# Designing a nanobody against an ImmA/IrrE family metallo-endopeptidase

The target was an ImmA/IrrE family metallo-endopeptidase from Microbacterium resistens.

Target sequence: MLTHLISVAEDLGLSVVWRKRAKRGGFHEGSRTIRLNPDQSDRVTISVLTHEIAHAVFGDTYTPYGPARAKQERRADEWAALYLITPERYAAAEERRGVHAAALAFELGVTIELVEGFQRLLQRHGDVTYVSARMGAGQWRHRSGVA

Starting nanobody sequence: QVQLVESGGGLVQAGGSLRLSCAVSGRISLYRTLGWFRQAPGKEREFVATIDLIDGSTLYADSVKGRFTISRDTAKNMVFLQMNSLKIEDTALYYCAVAVGVIRVNGEWRDVYGYWGQGTQVTVSS

The two are predicted to dock like this:
Amino acid sequence: MLTHLISVAEDLGLSVVWRKRAKRGGFHEGSRTIRLNPDQSDRVTISVLTHEIAHAVFGDTYTPYGPARAKQERRADEWAALYLITPERYAAAEERRGVHAAALAFELGVTIELVEGFQRLLQRHGDVTYVSARMGAGQWRHRSGVA
Amino acid sequence: QVQLVESGGGLVQAGGSLRLSCAVSGRISLYRTLGWFRQAPGKEREFVATIDLIDGSTLYADSVKGRFTISRDTAKNMVFLQMNSLKIEDTALYYCAVAVGVIRVNGEWRDVYGYWGQGTQVTVSS
Repeated sequence: MLTHLISVAEDLGLSVVWRKRAKRGGFHEGSRTIRLNPDQSDRVTISVLTHEIAHAVFGDTYTPYGPARAKQERRADEWAALYLITPERYAAAEERRGVHAAALAFELGVTIELVEGFQRLLQRHGDVTYVSARMGAGQWRHRSGVA
Repeated sequence: QVQLVESGGGLVQAGGSLRLSCAVSGRISLYRTLGWFRQAPGKEREFVATIDLIDGSTLYADSVKGRFTISRDTAKNMVFLQMNSLKIEDTALYYCAVAVGVIRVNGEWRDVYGYWGQGTQVTVSS
């Protein structure tokens, strides 16, 4: 998974650098660089890298406005959650561990933030067919083929 | 953003084989799941097969299991559907599509497909 995600970042024209800071990782839009802390678990590294890739996918830029920044962060977590967590694996984990995000994060091998992002998508959609608006512009309004 | 173009359709006798291709423009690596679907005239679109573009795992509709094989060429940004032992009931317009989300319907999880090709016609004659 990590090797694949580094390849995805490089295909997007991003540099991945390993440097310890207070935060687990970051995306710098001007230099097109993802920074990752080197002394963290595979679970954290994979989840943070995918989250920072999401910022590049959405073209996110720095904003000091708290509500706009929070929206960027939620969208990045939701994109990373859908990328890393399959419906089959989530269903099996929920059956085994219940609905508590910390237990699911352990079972799914991701951070709590990504499990919470996945669960927010479920609460928004319920049992209704819906395309996530955060996966592509304008696609959330159209029902597509359901497998 | 991605564009999908199917090819490899045509006329074939029952029991014959065809290989469909899905050429993916843009960055296929941003998507997890690609599926093949088909639609016969006057019928609803039905699921045929999916592939996980990261781990290579596959899923097939019962009607095609053992006869159809979905595969990927990562170097060429292409996905294939090998169709063997074709039957008259396999006649349809075949589409490839990429998943953009998930839903839960009647207690079951399903992928939601947001980008579709134009389709390629497969006609099976007796």

All structures and binding outcomes described here were predicted by computer, and none was measured.

## Position 30 in CDR1 and position 111 in CDR3

The first candidate carried L30Q in CDR1, and the short version was that it would likely bind far worse than the starting design. The binder's L30 had rested against the target's L12, V57 and W79. With glutamine there, the nanobody could not be placed reliably on the target, plausibly because a polar amide was a poor partner for this hydrophobic patch.

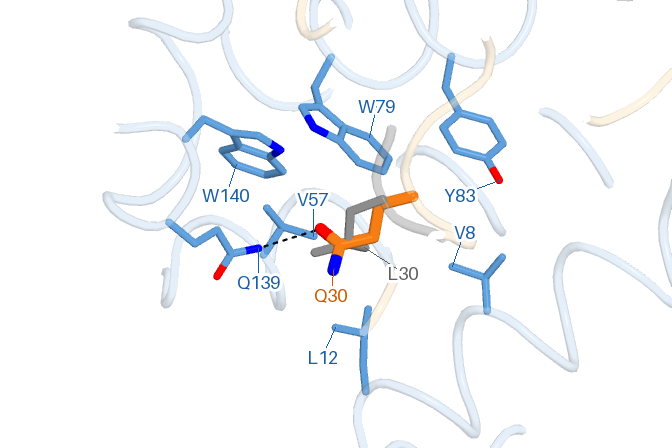
L30Q, with the old side chain in gray, the new one in orange, and target residues including L12, V57 and W79 in blue. These views use one predicted model apiece and draw its polar contacts as dashes; the text follows the consensus of the predictions, so the two can differ.

D111N in the binder's CDR3 gave what was likely a far better binder than the starting design. The aspartate had only grazed the target's P87 and A147, whereas asparagine settled against P87 and formed a backbone-to-backbone hydrogen bond with A147. The nanobody moved, and its I103 left the target's Y130. Removing a charge may have made this close approach less costly. D111N was carried forward.

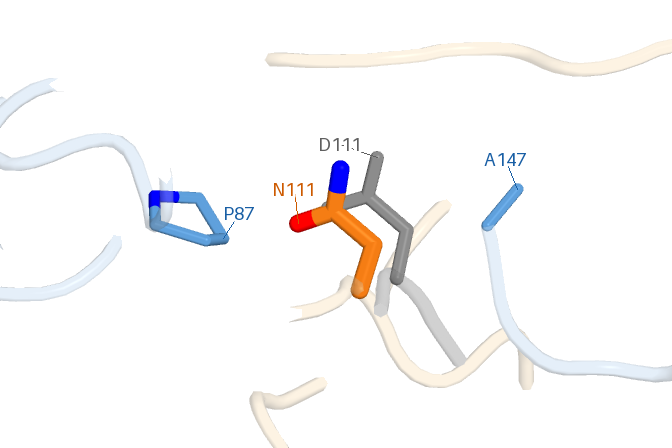
D111N beside the target's P87 and A147.

## CDR1 and the target's N-terminal helix

Where L30A/G114S was made, in CDR1 and CDR3 respectively, predicted affinity fell far below that of the best design so far. The binder's L30 had leaned on the target's L12 and V57, while its G114 had no lasting contact. No dependable complex emerged for this candidate. Alanine was probably too short to fill the leucine's place, although an effect of G114S on the loop could not be excluded.

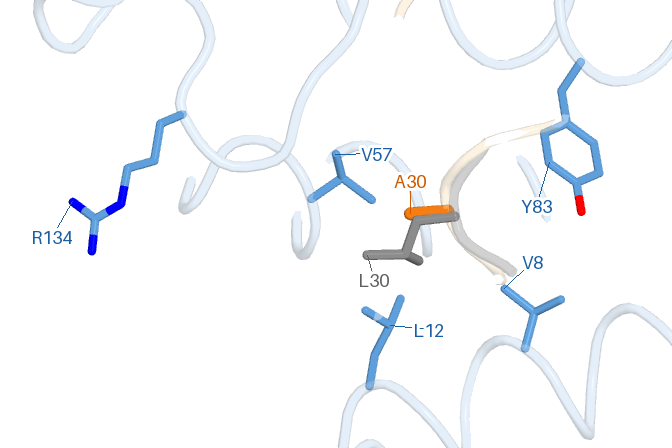
L30A among target residues including V8, L12, V57 and Y83.

According to the prediction, S29D made the binder far worse at holding the target. S29, in CDR1, had used its backbone to hydrogen-bond with the target's Y83, and with aspartate the binding arrangement became uncertain. One reasonable explanation was repulsion between the new carboxylate and the target's nearby D11.

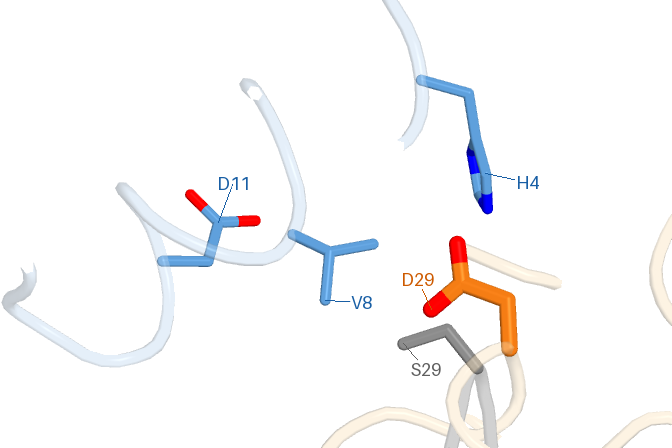
S29D near the target's H4, V8 and D11.

For L30Y/V100L, the verdict was likely far worse binding. The binder's L30 had contacted the target's L12 and V57, and V100 in CDR3 had just brushed the target's L82. With both enlarged, no convincing fit was found. Tyrosine may have been too bulky for the leucine's site, but neither replacement was tested alone.

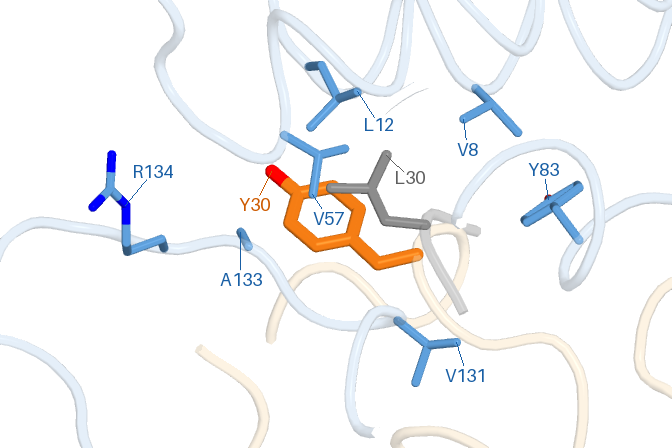
L30Y with target residues including V8, L12, V57 and Y83.

With S29R/Y31V in CDR1, the nanobody was likely a poorer binder than the best design so far. R29 kept the backbone bond to the target's Y83, lay against H4 and V8, hydrogen-bonded to S7 and formed a salt bridge with D11. However, V31 lost the tyrosine's light touch on Y83. As the binder repositioned, its I103 reached the target's T129 and its R104 lost a salt bridge with the target's E94. The losses may have outweighed the gains, though blame could not be assigned to either replacement.

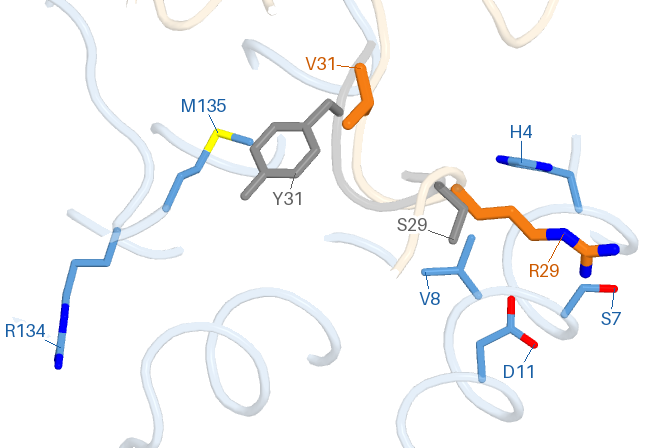
S29R/Y31V with target residues including H4, S7, V8 and D11.

## CDR3 and the helices around the target's Y90 and L122

When I103S/V105S was made in CDR3, modelled affinity climbed above that of the best design so far. Position 103 exchanged contact with the target's V146 for contact with H125, and position 105, previously without a stable partner, came just within reach of G126 and D127. In the adjusted complex, the binder's R32 lay against the target's Y83, its V112 met H125, and its R104 shared a backbone hydrogen bond with D127. Smaller, polar side chains may have let the loop seat differently. Both replacements were kept alongside D111N, their separate contributions unknown.

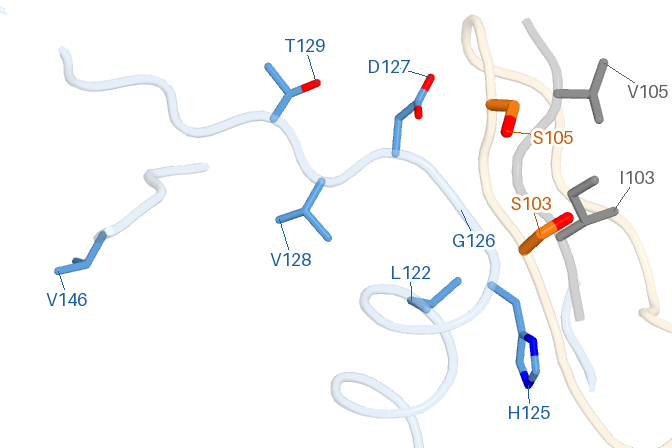
I103S/V105S with target residues including H125, G126, D127 and V146.

The prediction for V102L was a binder far worse at holding the target. V102 in CDR3 had nestled among the target's P87, F118, L121 and L122, and leucine retained only P87 and F118. The binder moved, losing the links from its R104 to D127 and its V112 to H125. New contacts from its R27, L30 and I54 to the target's D11, W79 and H4, respectively, did not compensate. This hydrophobic site apparently suited the more compact valine.

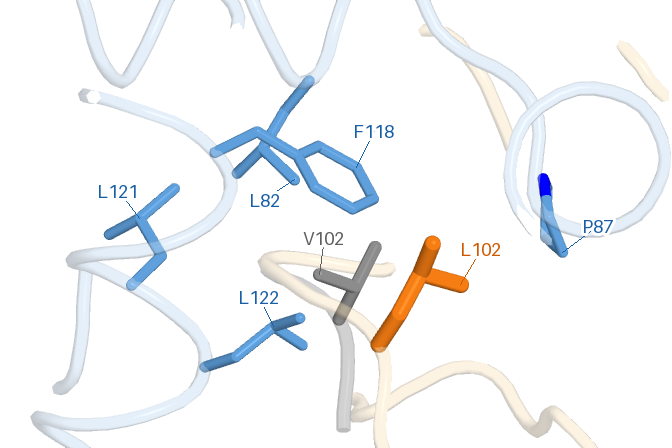
V102L among the target's L82, P87, F118, L121 and L122.

The short version for W109Y, also in CDR3, was likely far better binding. Tryptophan had covered the target's Y90, A91 and L122. Tyrosine preserved those contacts, added P87 and hydrogen-bonded to E94, while the binder's V102 gave up its own contact with P87. A smaller ring with a hydroxyl seemed well matched to a nonpolar surface edged by a carboxylate. W109Y joined the best design so far.

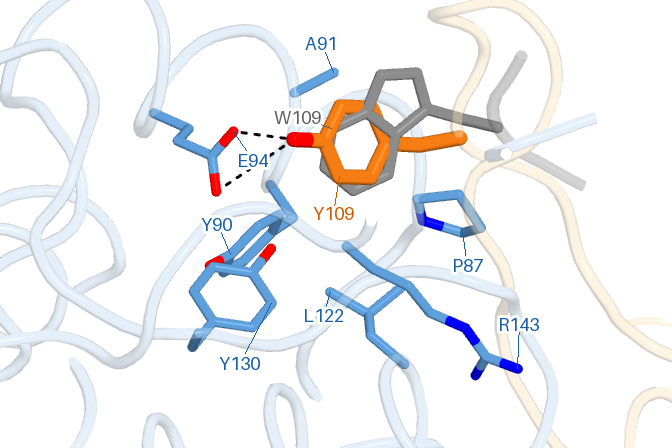
W109Y with target residues including P87, Y90, A91, E94 and L122.

## The surfaces around the target's Y83 and H125

R32Y/R104Q in the binder likely made it far poorer than the best design so far. R32 in CDR1 had lain against the target's Y83 and hydrogen-bonded to its backbone, while R104 in CDR3 had rested on the target's V128. Without these arginines, the nanobody had no trustworthy placement. Loss of their reach or their positive charge could have been responsible, and the pair did not reveal which position mattered more.

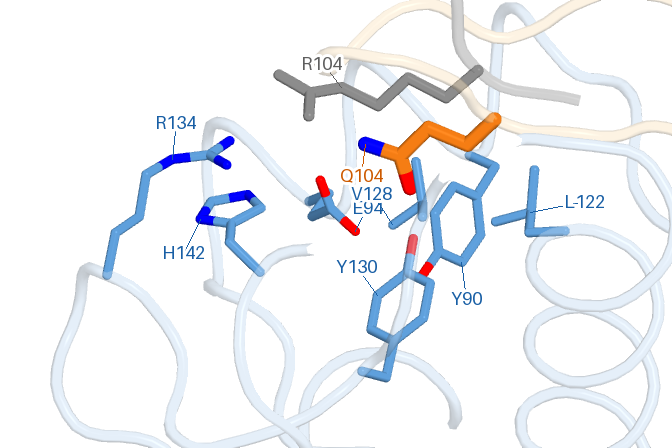
R104Q, laid onto the earlier design's pose, with target residues including E94, L122 and V128.

Where S29Y was made in CDR1, computed affinity was preserved. Tyrosine retained the backbone bond to the target's Y83, spread over V8, D11 and L12, and hydrogen-bonded to the backbone of D11. The binder's R27 gained the target's L12, and its R32 traded packing against Y83 for T86. Meanwhile its S103 and R104 came away from H125 and V128, so gains in CDR1 may have been offset in CDR3. The replacement was not kept.

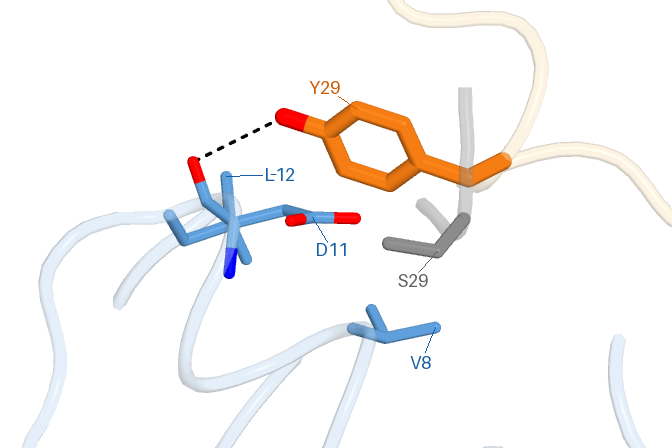
S29Y beside the target's V8, D11 and L12.

According to the prediction, N106D left the binder no better or worse at holding the target. Neither residue at this CDR3 position made a persistent target contact, which probably explained why the added charge mattered little. N106 was retained.

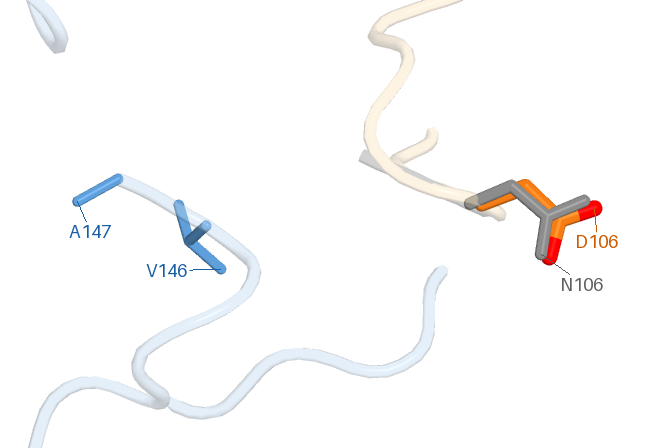
N106D with the target's V146 and A147.

In brief, R27K/R32H in CDR1 meant likely far worse binding. R27 had only skimmed the target's D11, whereas lysine bonded to its backbone and touched L12. H32 contacted the target's Y83 and T86, but its hydrogen bond went to the backbone of L82 instead of Y83. With the nanobody displaced, its V102 traded L121 for L82, and its S103 and R104 lost H125 and V128. Both candidates lacking R32 thus fared badly, suggesting that this arginine helped position the binder, although each carried a second replacement.

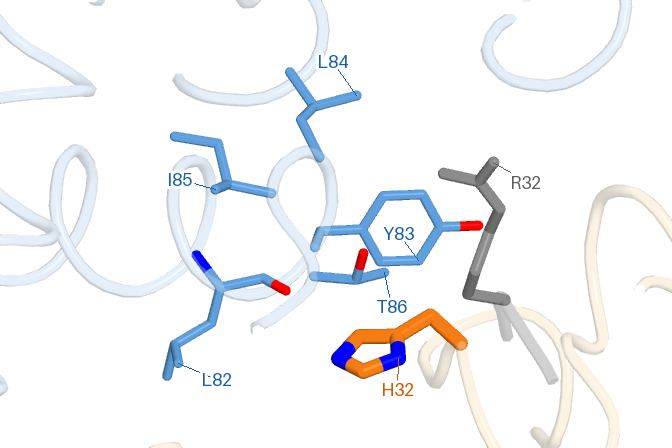
R32H alongside the target's L82, Y83, L84, I85 and T86.

V112I in the binder's CDR3 left it likely on par with the best design so far. Isoleucine met the target's H125 as valine had, and the binder's R32 and V102 picked up the target's T86 and L82, respectively. The site appeared to tolerate an extra carbon without rewarding it, and V112 stayed.

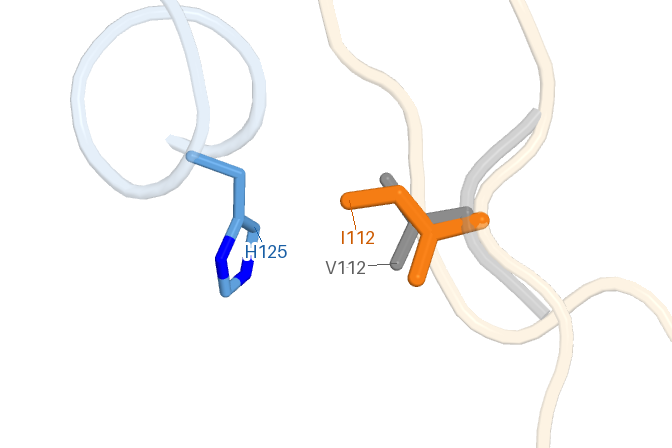
V112I next to the target's H125.

With S103L in CDR3, expected affinity dropped. Serine had sat against the target's H125, whereas leucine reached L82, F118 and L121. The binder shifted and its R104 lost the target's V128. The larger hydrophobic side chain may have drawn the loop out of a better arrangement, a reading consistent with the earlier gain when I103 was replaced as part of a pair.

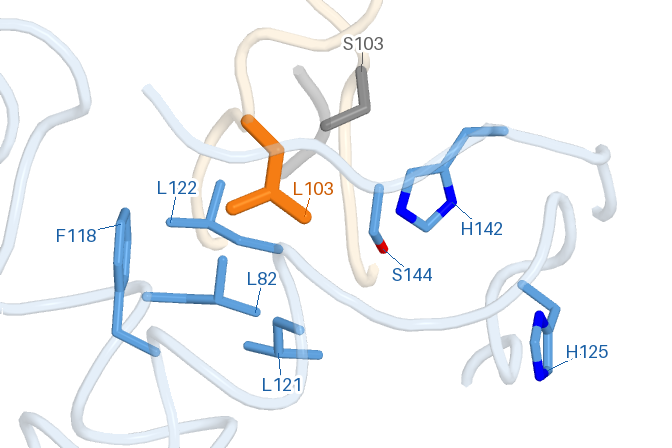
S103L with target residues including L82, F118, L121 and H125.

## CDR1 and CDR2 near the target's N-terminus

S29N was predicted to make the binder neither better nor worse at holding the target. Asparagine kept the backbone bond to the target's Y83, touched V8 and hydrogen-bonded to D11. These added contacts did not explain the unchanged outcome, but the contrast with the similarly shaped aspartate, tried on an earlier design, pointed to charge as the problem with S29D. S29 was retained.

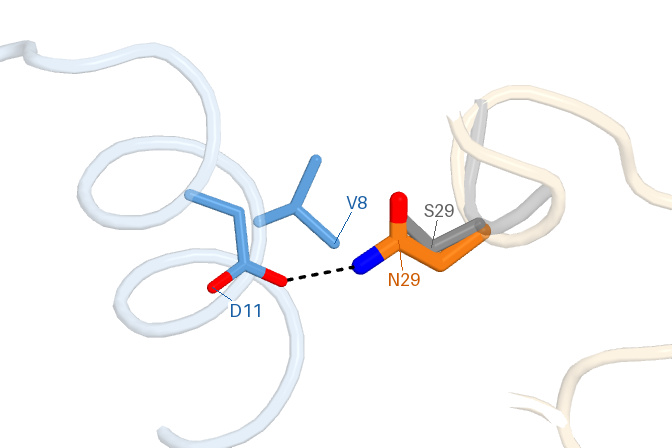
S29N beside the target's V8 and D11.

The short version for I54K, in CDR2, was likely worse binding. Isoleucine had fitted against the target's M1, H4 and Y83, and lysine kept only M1. The binder's R32 also stopped packing against Y83, although its R27 gained contact with D11. A flexible, charged side chain seemed a poor substitute for a branched hydrophobic one on this surface.

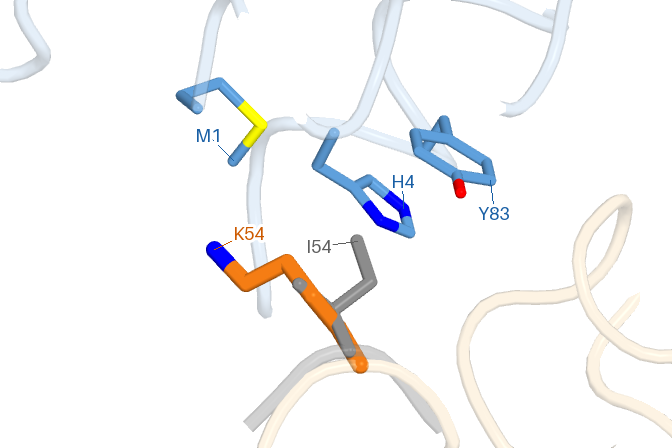
I54K with the target's M1, H4 and Y83.

With L30I/S105R, the binder was likely level with the best design so far. I30 in CDR1 maintained the contacts with the target's L12 and V57, as might be expected of an isomer of leucine. In CDR3, S105 had lacked a steady partner in this design, and arginine only brushed the target's H125 and D127. The binder's R27 gained contacts with D11 and L12, and its S29 a hydrogen bond to D11, without evident benefit. Neither replacement was adopted.

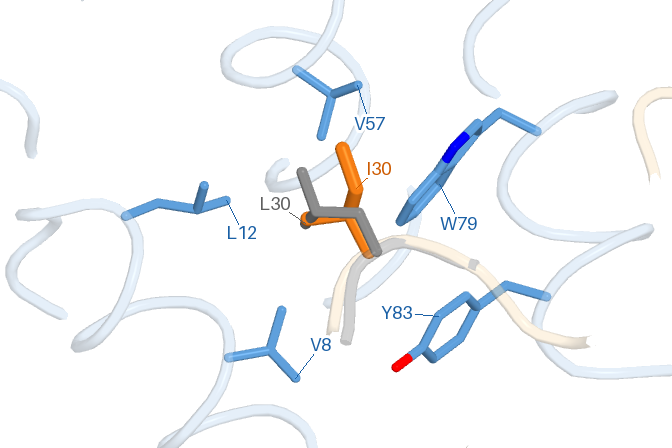
L30I among the target's V8, L12, V57, W79 and Y83.

## The interface as a whole

The best design overall carried I103S/V105S/W109Y/D111N. It was predicted to bind far better than the starting nanobody, and its interface was modelled with confidence.

Final sequence: QVQLVESGGGLVQAGGSLRLSCAVSGRISLYRTLGWFRQAPGKEREFVATIDLIDGSTLYADSVKGRFTISRDTAKNMVFLQMNSLKIEDTALYYCAVAVGVSRSNGEYRNVYGYWGQGTQVTVSS

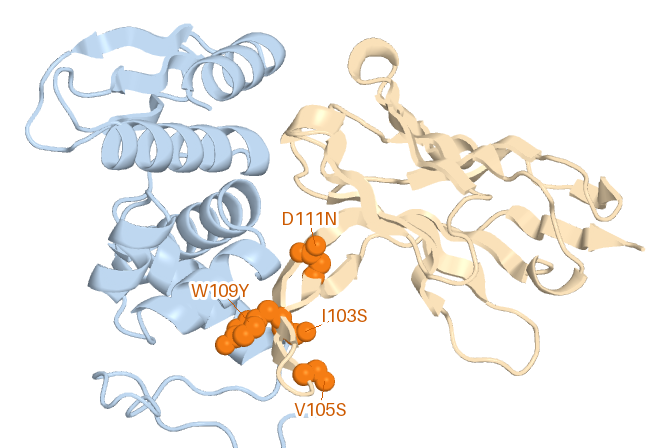
The whole final complex, with the target in pale blue, the binder in pale orange, and side chains that differ from the start as orange spheres.

Around the target's N-terminal helix and Y83, the predictions favored a medium-sized aliphatic residue at binder position 30, leucine or isoleucine, against the target's L12 and V57. They also favored isoleucine over lysine at 54 and, less certainly, arginine at 32 to engage Y83. Position 29 bonded through its backbone and accepted neutral serine, asparagine or tyrosine.

In CDR3, the predictions favored a compact valine at 102 against the target's F118, L121 and L122, a tyrosine at 109 that combined nonpolar contact with a hydrogen bond to E94, and a neutral asparagine at 111 beside P87. Serine at 103 and either valine or isoleucine at 112 suited the target's H125, while binder positions 105 and 106 appeared tolerant.

The replacements to avoid, on these predictions, were aspartate at 29, glutamine at 30, lysine at 54 and leucine at 102 or 103. Paired replacements also cast doubt on alanine or tyrosine at 30, on S29R/Y31V, and on giving up R32 or R104. Extra contacts at one position brought no predicted benefit when they came at the cost of the binder's hold on the target's H125 and V128.